Substitutions in a minibinder against a UBC core domain

The target is a UBC core domain-containing protein from Boreoeutheria.

Target sequence: MLTPARRCLMKDFKRLQEDAPAGVSGAPSENNIMVWNADGTFKLTIELTEEYPNKPPTVRFVSKLFHPNVYADGSICLDILQNHWSPTYDVSSILTSIQSLLDEPNPNSPANSQARDYEKLEQSWRDC

Starting binder: NKKKKSKKVKKIKKAFDEVSDKFMAAFDNNDAAAARAAFEEIKKLNDEDYDPDDDEDKDEIIYRLFLMLLRLHKALKRLEQ

This is the structural model for those sequences.
Amino acid sequence: MLTPARRCLMKDFKRLQEDAPAGVSGAPSENNIMVWNADGTFKLTIELTEEYPNKPPTVRFVSKLFHPNVYADGSICLDILQNHWSPTYDVSSILTSIQSLLDEPNPNSPANSQARDYEKLEQSWRDC
Amino acid sequence: NKKKKSKKVKKIKKAFDEVSDKFMAAFDNNDAAAARAAFEEIKKLNDEDYDPDDDEDKDEIIYRLFLMLLRLHKALKRLEQ
Repeated sequence: MLTPARRCLMKDFKRLQEDAPAGVSGAPSENNIMVWNADGTFKLTIELTEEYPNKPPTVRFVSKLFHPNVYADGSICLDILQNHWSPTYDVSSILTSIQSLLDEPNPNSPANSQARDYEKLEQSWRDC
Repeated sequence: NKKKKSKKVKKIKKAFDEVSDKFMAAFDNNDAAAARAAFEEIKKLNDEDYDPDDDEDKDEIIYRLFLMLLRLHKALKRLEQ
């Protein structure tokens, strides 16, 4: 049965083929279309549920990444994946946001306190 | 006991099978440009307008074609490497 979530995934795949962020590719896994792999300057898994797009997917870095906004387990402190999710977002927009986060860390979304570039900041970091 | 199938779904599946054969021939010949062109034709067939009043057989056929599209996408990426 073609569920609403799965129809969205088919649409997201089409958009990703047309309009992916530069240097990033992504596609559903061969054996589970609800698990996507994205590859580029980073490697991610994107796990979706039948509540997508009403609820955000779970996104996790597969490769080890030392970044202030990425937890040790690979999960990401990014507002659009949490409190500021919108059903209008798709996989392409998620990948674009993650790429932007890697380029410009957000001091308001601390996930890795050992990242050296935050020793110079005077501002509070808050947990996600 | 089978659900009634639309003539449109049979036509789409036949067209998909014919273009898929073109893709596989291009793949066997290492012709990435021809494989890309056939892939785009297959992708258009999978994007045909869906009428929610159609029976479950149309939905299932479109979904199975999407799964085949994903297999072909992976093969195309390997060829273009």

All structures and binding outcomes here come from computation, not measurement.

The first substitution, L70E, is predicted to make binding weaker. Leu70, in the binder's third helix, rests against target Phe13 and Pro28. The variant has no reliable pose, but a carboxylate probably suits that nonpolar patch poorly. The starting design remains the reference.

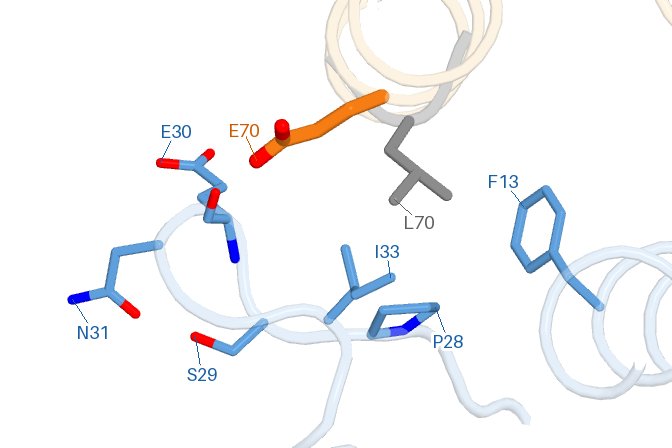
L70E overlaid on the reference pose, with the old side chain gray, the new one orange and target residues, including Phe13 and Pro28, blue. Dashes in these pictures mark polar contacts in a single prediction; only those that persist from model to model count as bonds in the text.

Together, Y50D and I62F presumably make the binder inferior to the reference. Its loop residue Tyr50 lies against target Arg7, while Ile62 in helix 3 grazes target Met10. The variant cannot be placed with confidence, and this pair alone does not tell us which change is responsible.

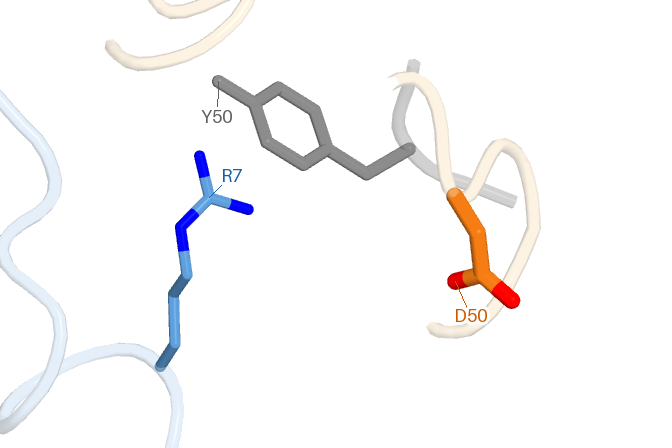
Y50D beside target Arg7.

With Y50F, L69P and L70Y, predicted affinity falls sharply, and the pose is uncertain. The binder's Tyr50 loses its hydroxyl, and two leucines that contact target Phe13 are replaced. Proline could disrupt helix 3 and tyrosine could crowd the patch, though neither effect is isolated.

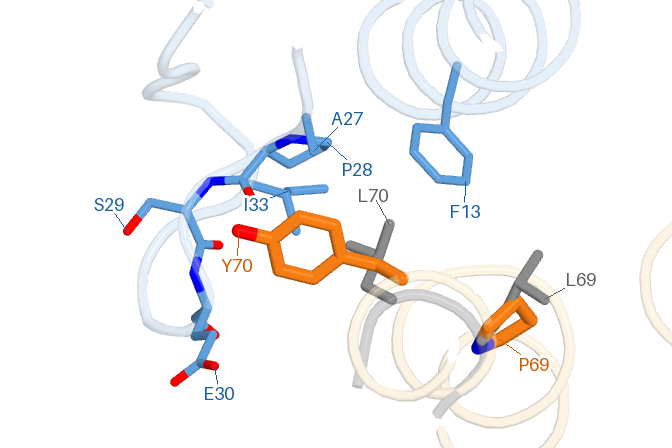
L70Y and L69P overlaid on the reference pose, near target Phe13, Ala27 and Pro28.

E60F makes modelled binding much weaker. Glu60, in binder helix 3, only brushes target Met1, and the variant finds no convincing pose. Such a marginal contact does not explain so large a loss.

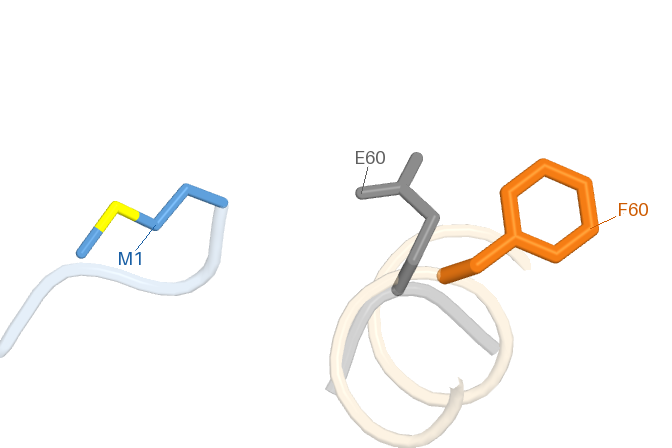
E60F overlaid on the reference pose, near target Met1.

Y50D alone is expected to make the binder superior to the reference. The loop gives up its packing on target Arg7, and the aspartate finds no consistent partner. Elsewhere, binder Phe66 gains target Leu9, binder Tyr63 stops packing on target Arg6, and binder Glu40 approaches the like-charged target Glu18. These shifts offer no clear explanation, although an acidic loop may suit the target's basic helix. The result also implicates I62F in the earlier pair's loss. This variant becomes the reference.

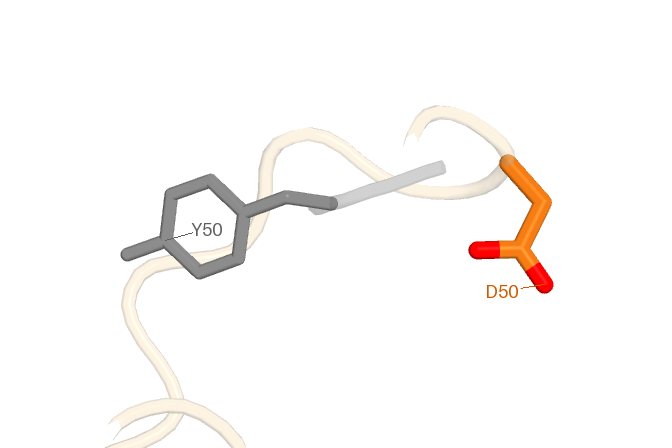
Y50D with the old binder overlaid on the new pose, and no target residue near enough to draw.

With K43M, N46F and R78K, computed affinity rises. In binder helix 2, Lys43 packed on target Lys14 and formed a salt bridge with Glu18; Met43 instead lies across target Phe13, Lys14 and Gln17. In the binder's loop, Phe46 gives up the asparagine's hydrogen bonds and packing with target Lys14 for a light touch on Met10. Binder position 78, in helix 3, has no lasting contact either way. More nonpolar packing plausibly outweighs the lost polar contacts, but no single substitution can take the credit. All three are carried forward.

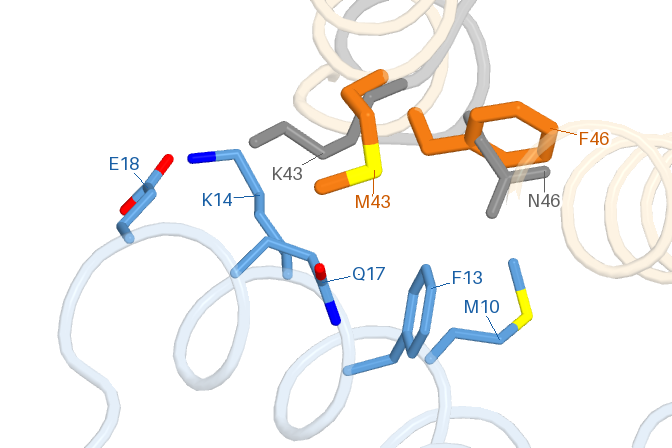
K43M and N46F with target Met10, Phe13, Lys14, Gln17 and Glu18.

M43W is predicted to make binding far weaker. Binder Met43 fits against target Phe13, Lys14 and Gln17, whereas the tryptophan variant has no dependable pose. The rigid indole may be too large for that space.

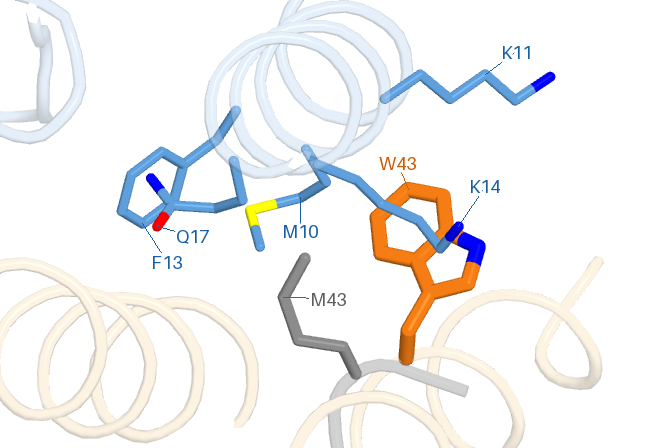
M43W near target Phe13, Lys14 and Gln17.

M43A, E60R and Y63E presumably leave the binder far inferior to the reference. Alanine removes most of the Met43 side chain, arginine reverses a charge near target Met1, and glutamate replaces a helix 3 tyrosine that packs on target Leu2 and Arg6 and hydrogen-bonds to the latter. With no trustworthy pose, any of these could contribute.

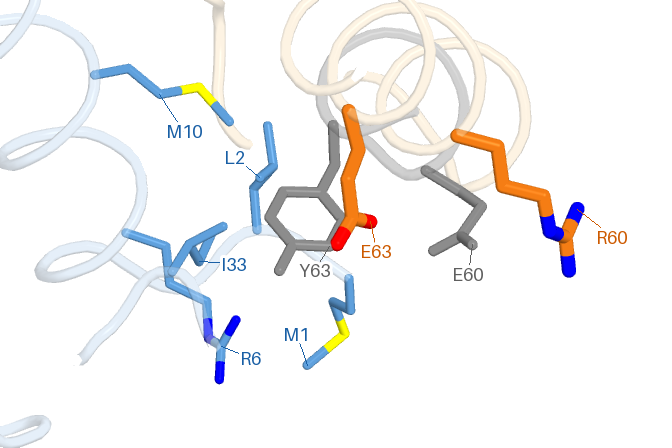
Y63E and E60R near target Met1, Leu2 and Arg6.

With I62M, modelled affinity rises. Like the isoleucine, binder Met62 only skims target Met10, and the accompanying approach of binder Asp47 to target Glu18 brings like charges together, so the contacts do not account for the gain. A flexible chain may simply settle here better than a branched or aromatic one. This variant is the new reference.

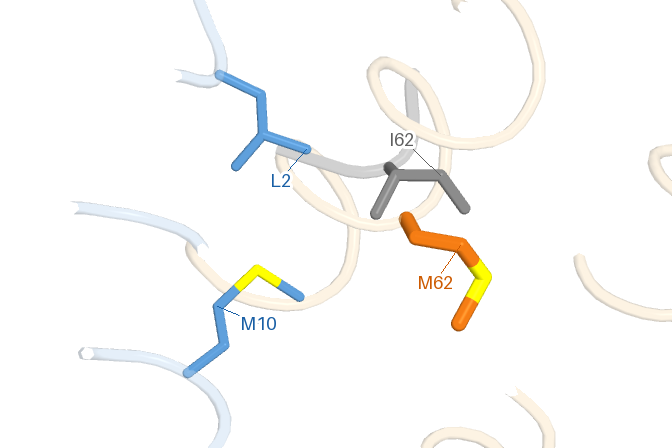
I62M with target Leu2 and Met10.

H73R makes predicted binding weaker. In binder helix 3, arginine keeps the histidine's packing on target Phe13 and hydrogen bond to Gln17, and also reaches Ala27. The cost may lie elsewhere: binder Met43 leaves target Phe13, binder Tyr63 leaves target Met1, and binder Glu60 loses a hydrogen bond to the backbone of target Leu2.

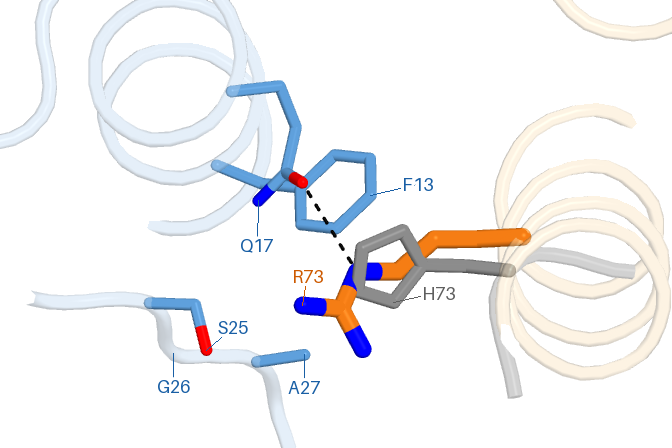
H73R with target Phe13, Gln17 and Ala27.

Y63E by itself is expected to make the binder far inferior to the reference. The tyrosine contacts target Met1, Leu2, Arg6 and Ile33 and hydrogen-bonds to Arg6. Glutamate keeps Leu2 and forms a salt bridge with Arg6, but that apparently cannot replace the ring's broad packing.

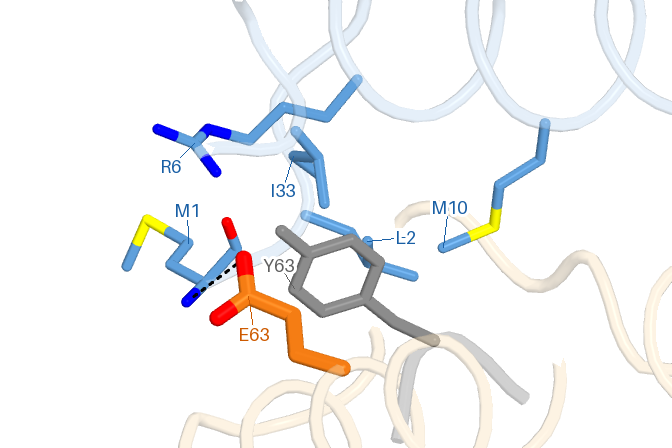
Y63E among target Met1, Leu2, Arg6 and Ile33.

With Y63E and H73R combined, computed affinity falls steeply. Binder Glu63 holds only the salt bridge to target Arg6, while binder Arg73 again contacts target Phe13, Gln17 and Ala27. Binder Phe66 gains packing on target Leu9 and Pro28, but Met43 and Phe46 of the binder lose some of theirs. Neither substitution seems to rescue the other.

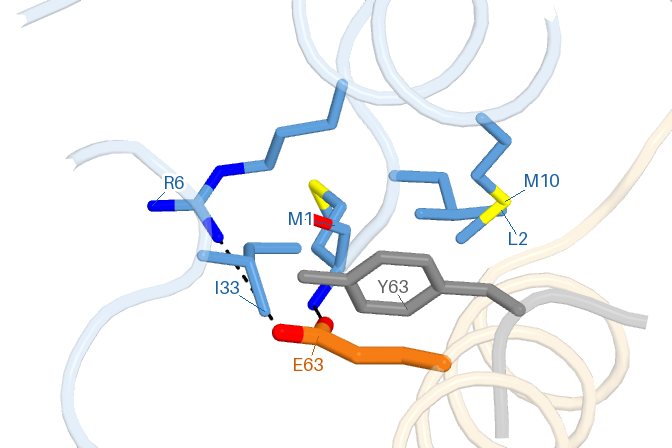
Y63E in the double variant, with target Leu2, Arg6 and Ile33.

E48V with D54R is predicted to make binding stronger. Neither of these binder loop positions had a steady partner. Now Val48 nestles against target Met10, Lys11 and Lys14, and binder Arg54 lies along target Arg7 despite their like charges. Binder Phe46 gains packing and a backbone hydrogen bond with target Lys14, while binder Asp47 loses its packing and salt bridge there. Valine plausibly suits the methionine and the lysines' aliphatic stems, though its effect is not separated from the arginine's. Both substitutions join the reference.

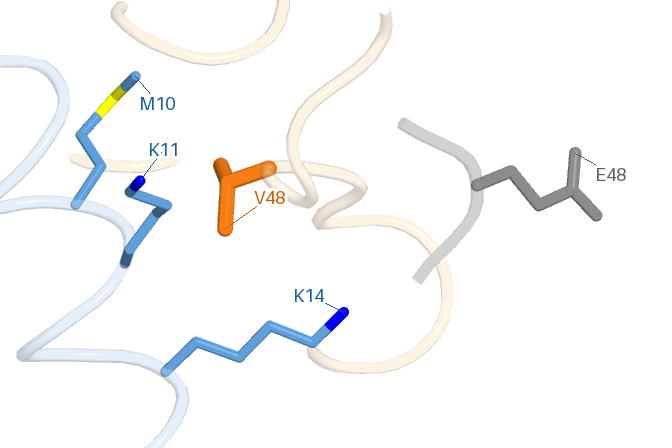
E48V with target Met10, Lys11 and Lys14, the old binder overlaid on the new pose.

F39M presumably makes the binder inferior to the reference. Phe39, in binder helix 2, just reaches target Phe13 and Gln17, and methionine makes no persistent contact. The ring may help close the edge of the interface or support the binder's own fold.

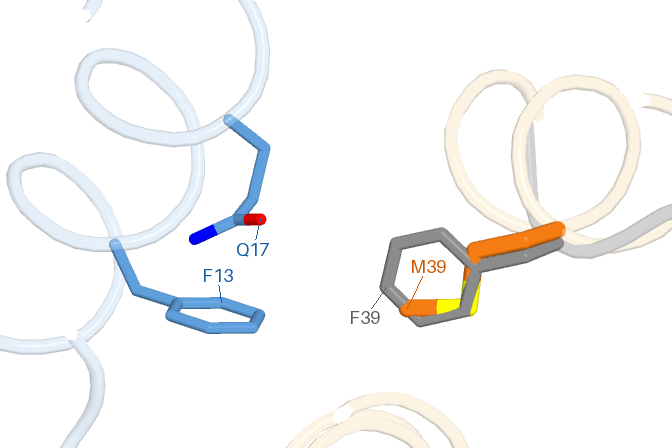
F39M near target Phe13 and Gln17.

With F46S, predicted affinity drops a long way. Binder Phe46 covers target Met10 and Lys14, with a backbone hydrogen bond to the latter; serine merely grazes Met10. Binder Met43 and Val48 also let go of target Lys14, although binder Asp47 regains its salt bridge. The ring seems to hold this whole segment against the target.

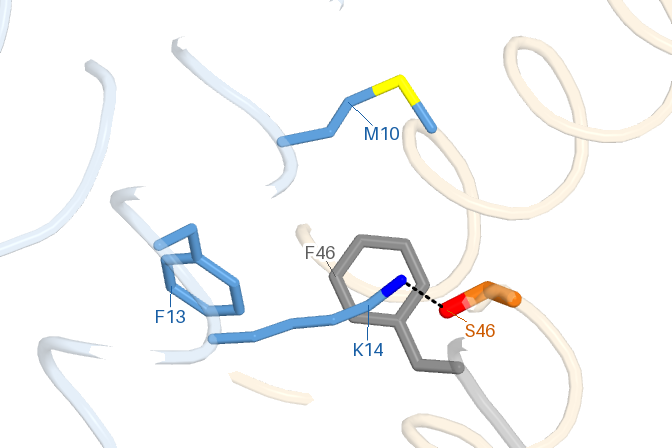
F46S with target Met10, Phe13 and Lys14.

F46I with L70M makes modelled binding weaker. Binder Ile46 retains the backbone hydrogen bond to target Lys14 but not the ring's packing, while binder Met70 keeps the leucine's partners, target Phe13 and Pro28. That points toward position 46, but binder Phe66 also loses target Ile33 and binder His73 its hydrogen bond to target Gln17, so L70M may share the cost.

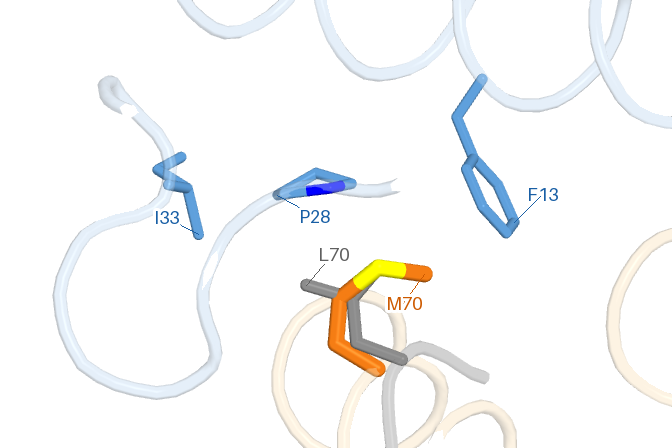
L70M with target Phe13, Pro28 and Ile33.

M43H and V48Y are expected to leave the binder far inferior to the reference. Binder His43 keeps target Lys14 and Gln17 and adds Glu18. Binder Tyr48 keeps target Met10 and Lys11 but trades Lys14 for packing and a hydrogen bond with Arg7. The contacts do not readily explain the loss; perhaps rigid, polar rings fit here less well than aliphatic chains.

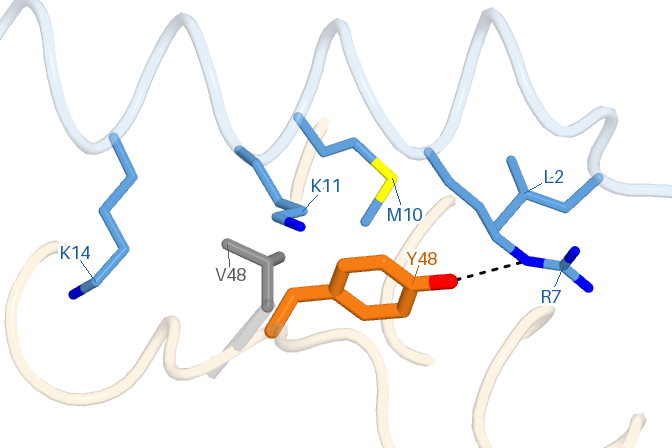
V48Y with target Arg7, Met10, Lys11 and Lys14.

The best design overall carries K43M, N46F, E48V, Y50D, D54R, I62M and R78K. It is predicted to bind far better than the starting design, with a confidently modelled interface.

Final binder: NKKKKSKKVKKIKKAFDEVSDKFMAAFDNNDAAAARAAFEEIMKLFDVDDDPDRDEDKDEIMYRLFLMLLRLHKALKKLEQ

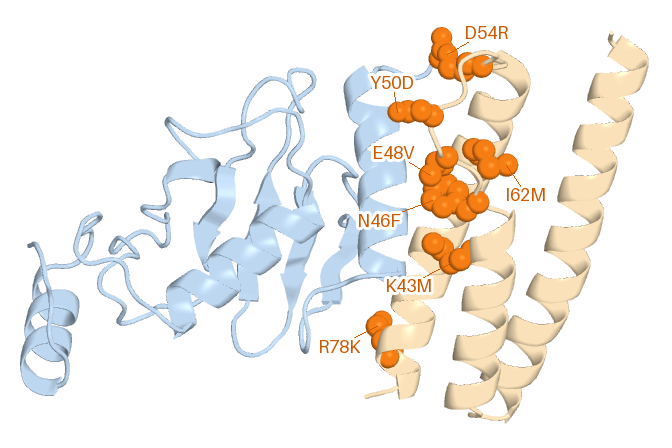
The final complex, with the target pale blue, the binder pale orange and side chains that differ from the start as orange spheres.

Against this target, the predictions favor a nonpolar face on binder helix 3. Tyr63 covers target Leu2, Met10 and Ile33 and hydrogen-bonds to Arg6, while binder Phe66 and Leu70 share target Phe13 and Pro28. Polar partners line the edges: binder Asp59 and Lys74 form salt bridges with target Arg7 and Glu30, respectively, and binder His73 and Lys77 hydrogen-bond to target Gln17 and Ser25.

On helix 2 and the following loop, they favor the binder's hydrophobic Met43, Phe46 and Val48 over the target helix from Met10 to Gln17, with binder Asp50 pairing with target Lys11 in the final model. Phenylalanine at binder position 39 and methionine at 62 are preferred despite little direct contact. The predictions argue against glutamate at binder positions 63 or 70, tryptophan at 43, serine at 46, phenylalanine at 60 and arginine at 73, and especially against giving up a well-packed aromatic ring for a salt bridge.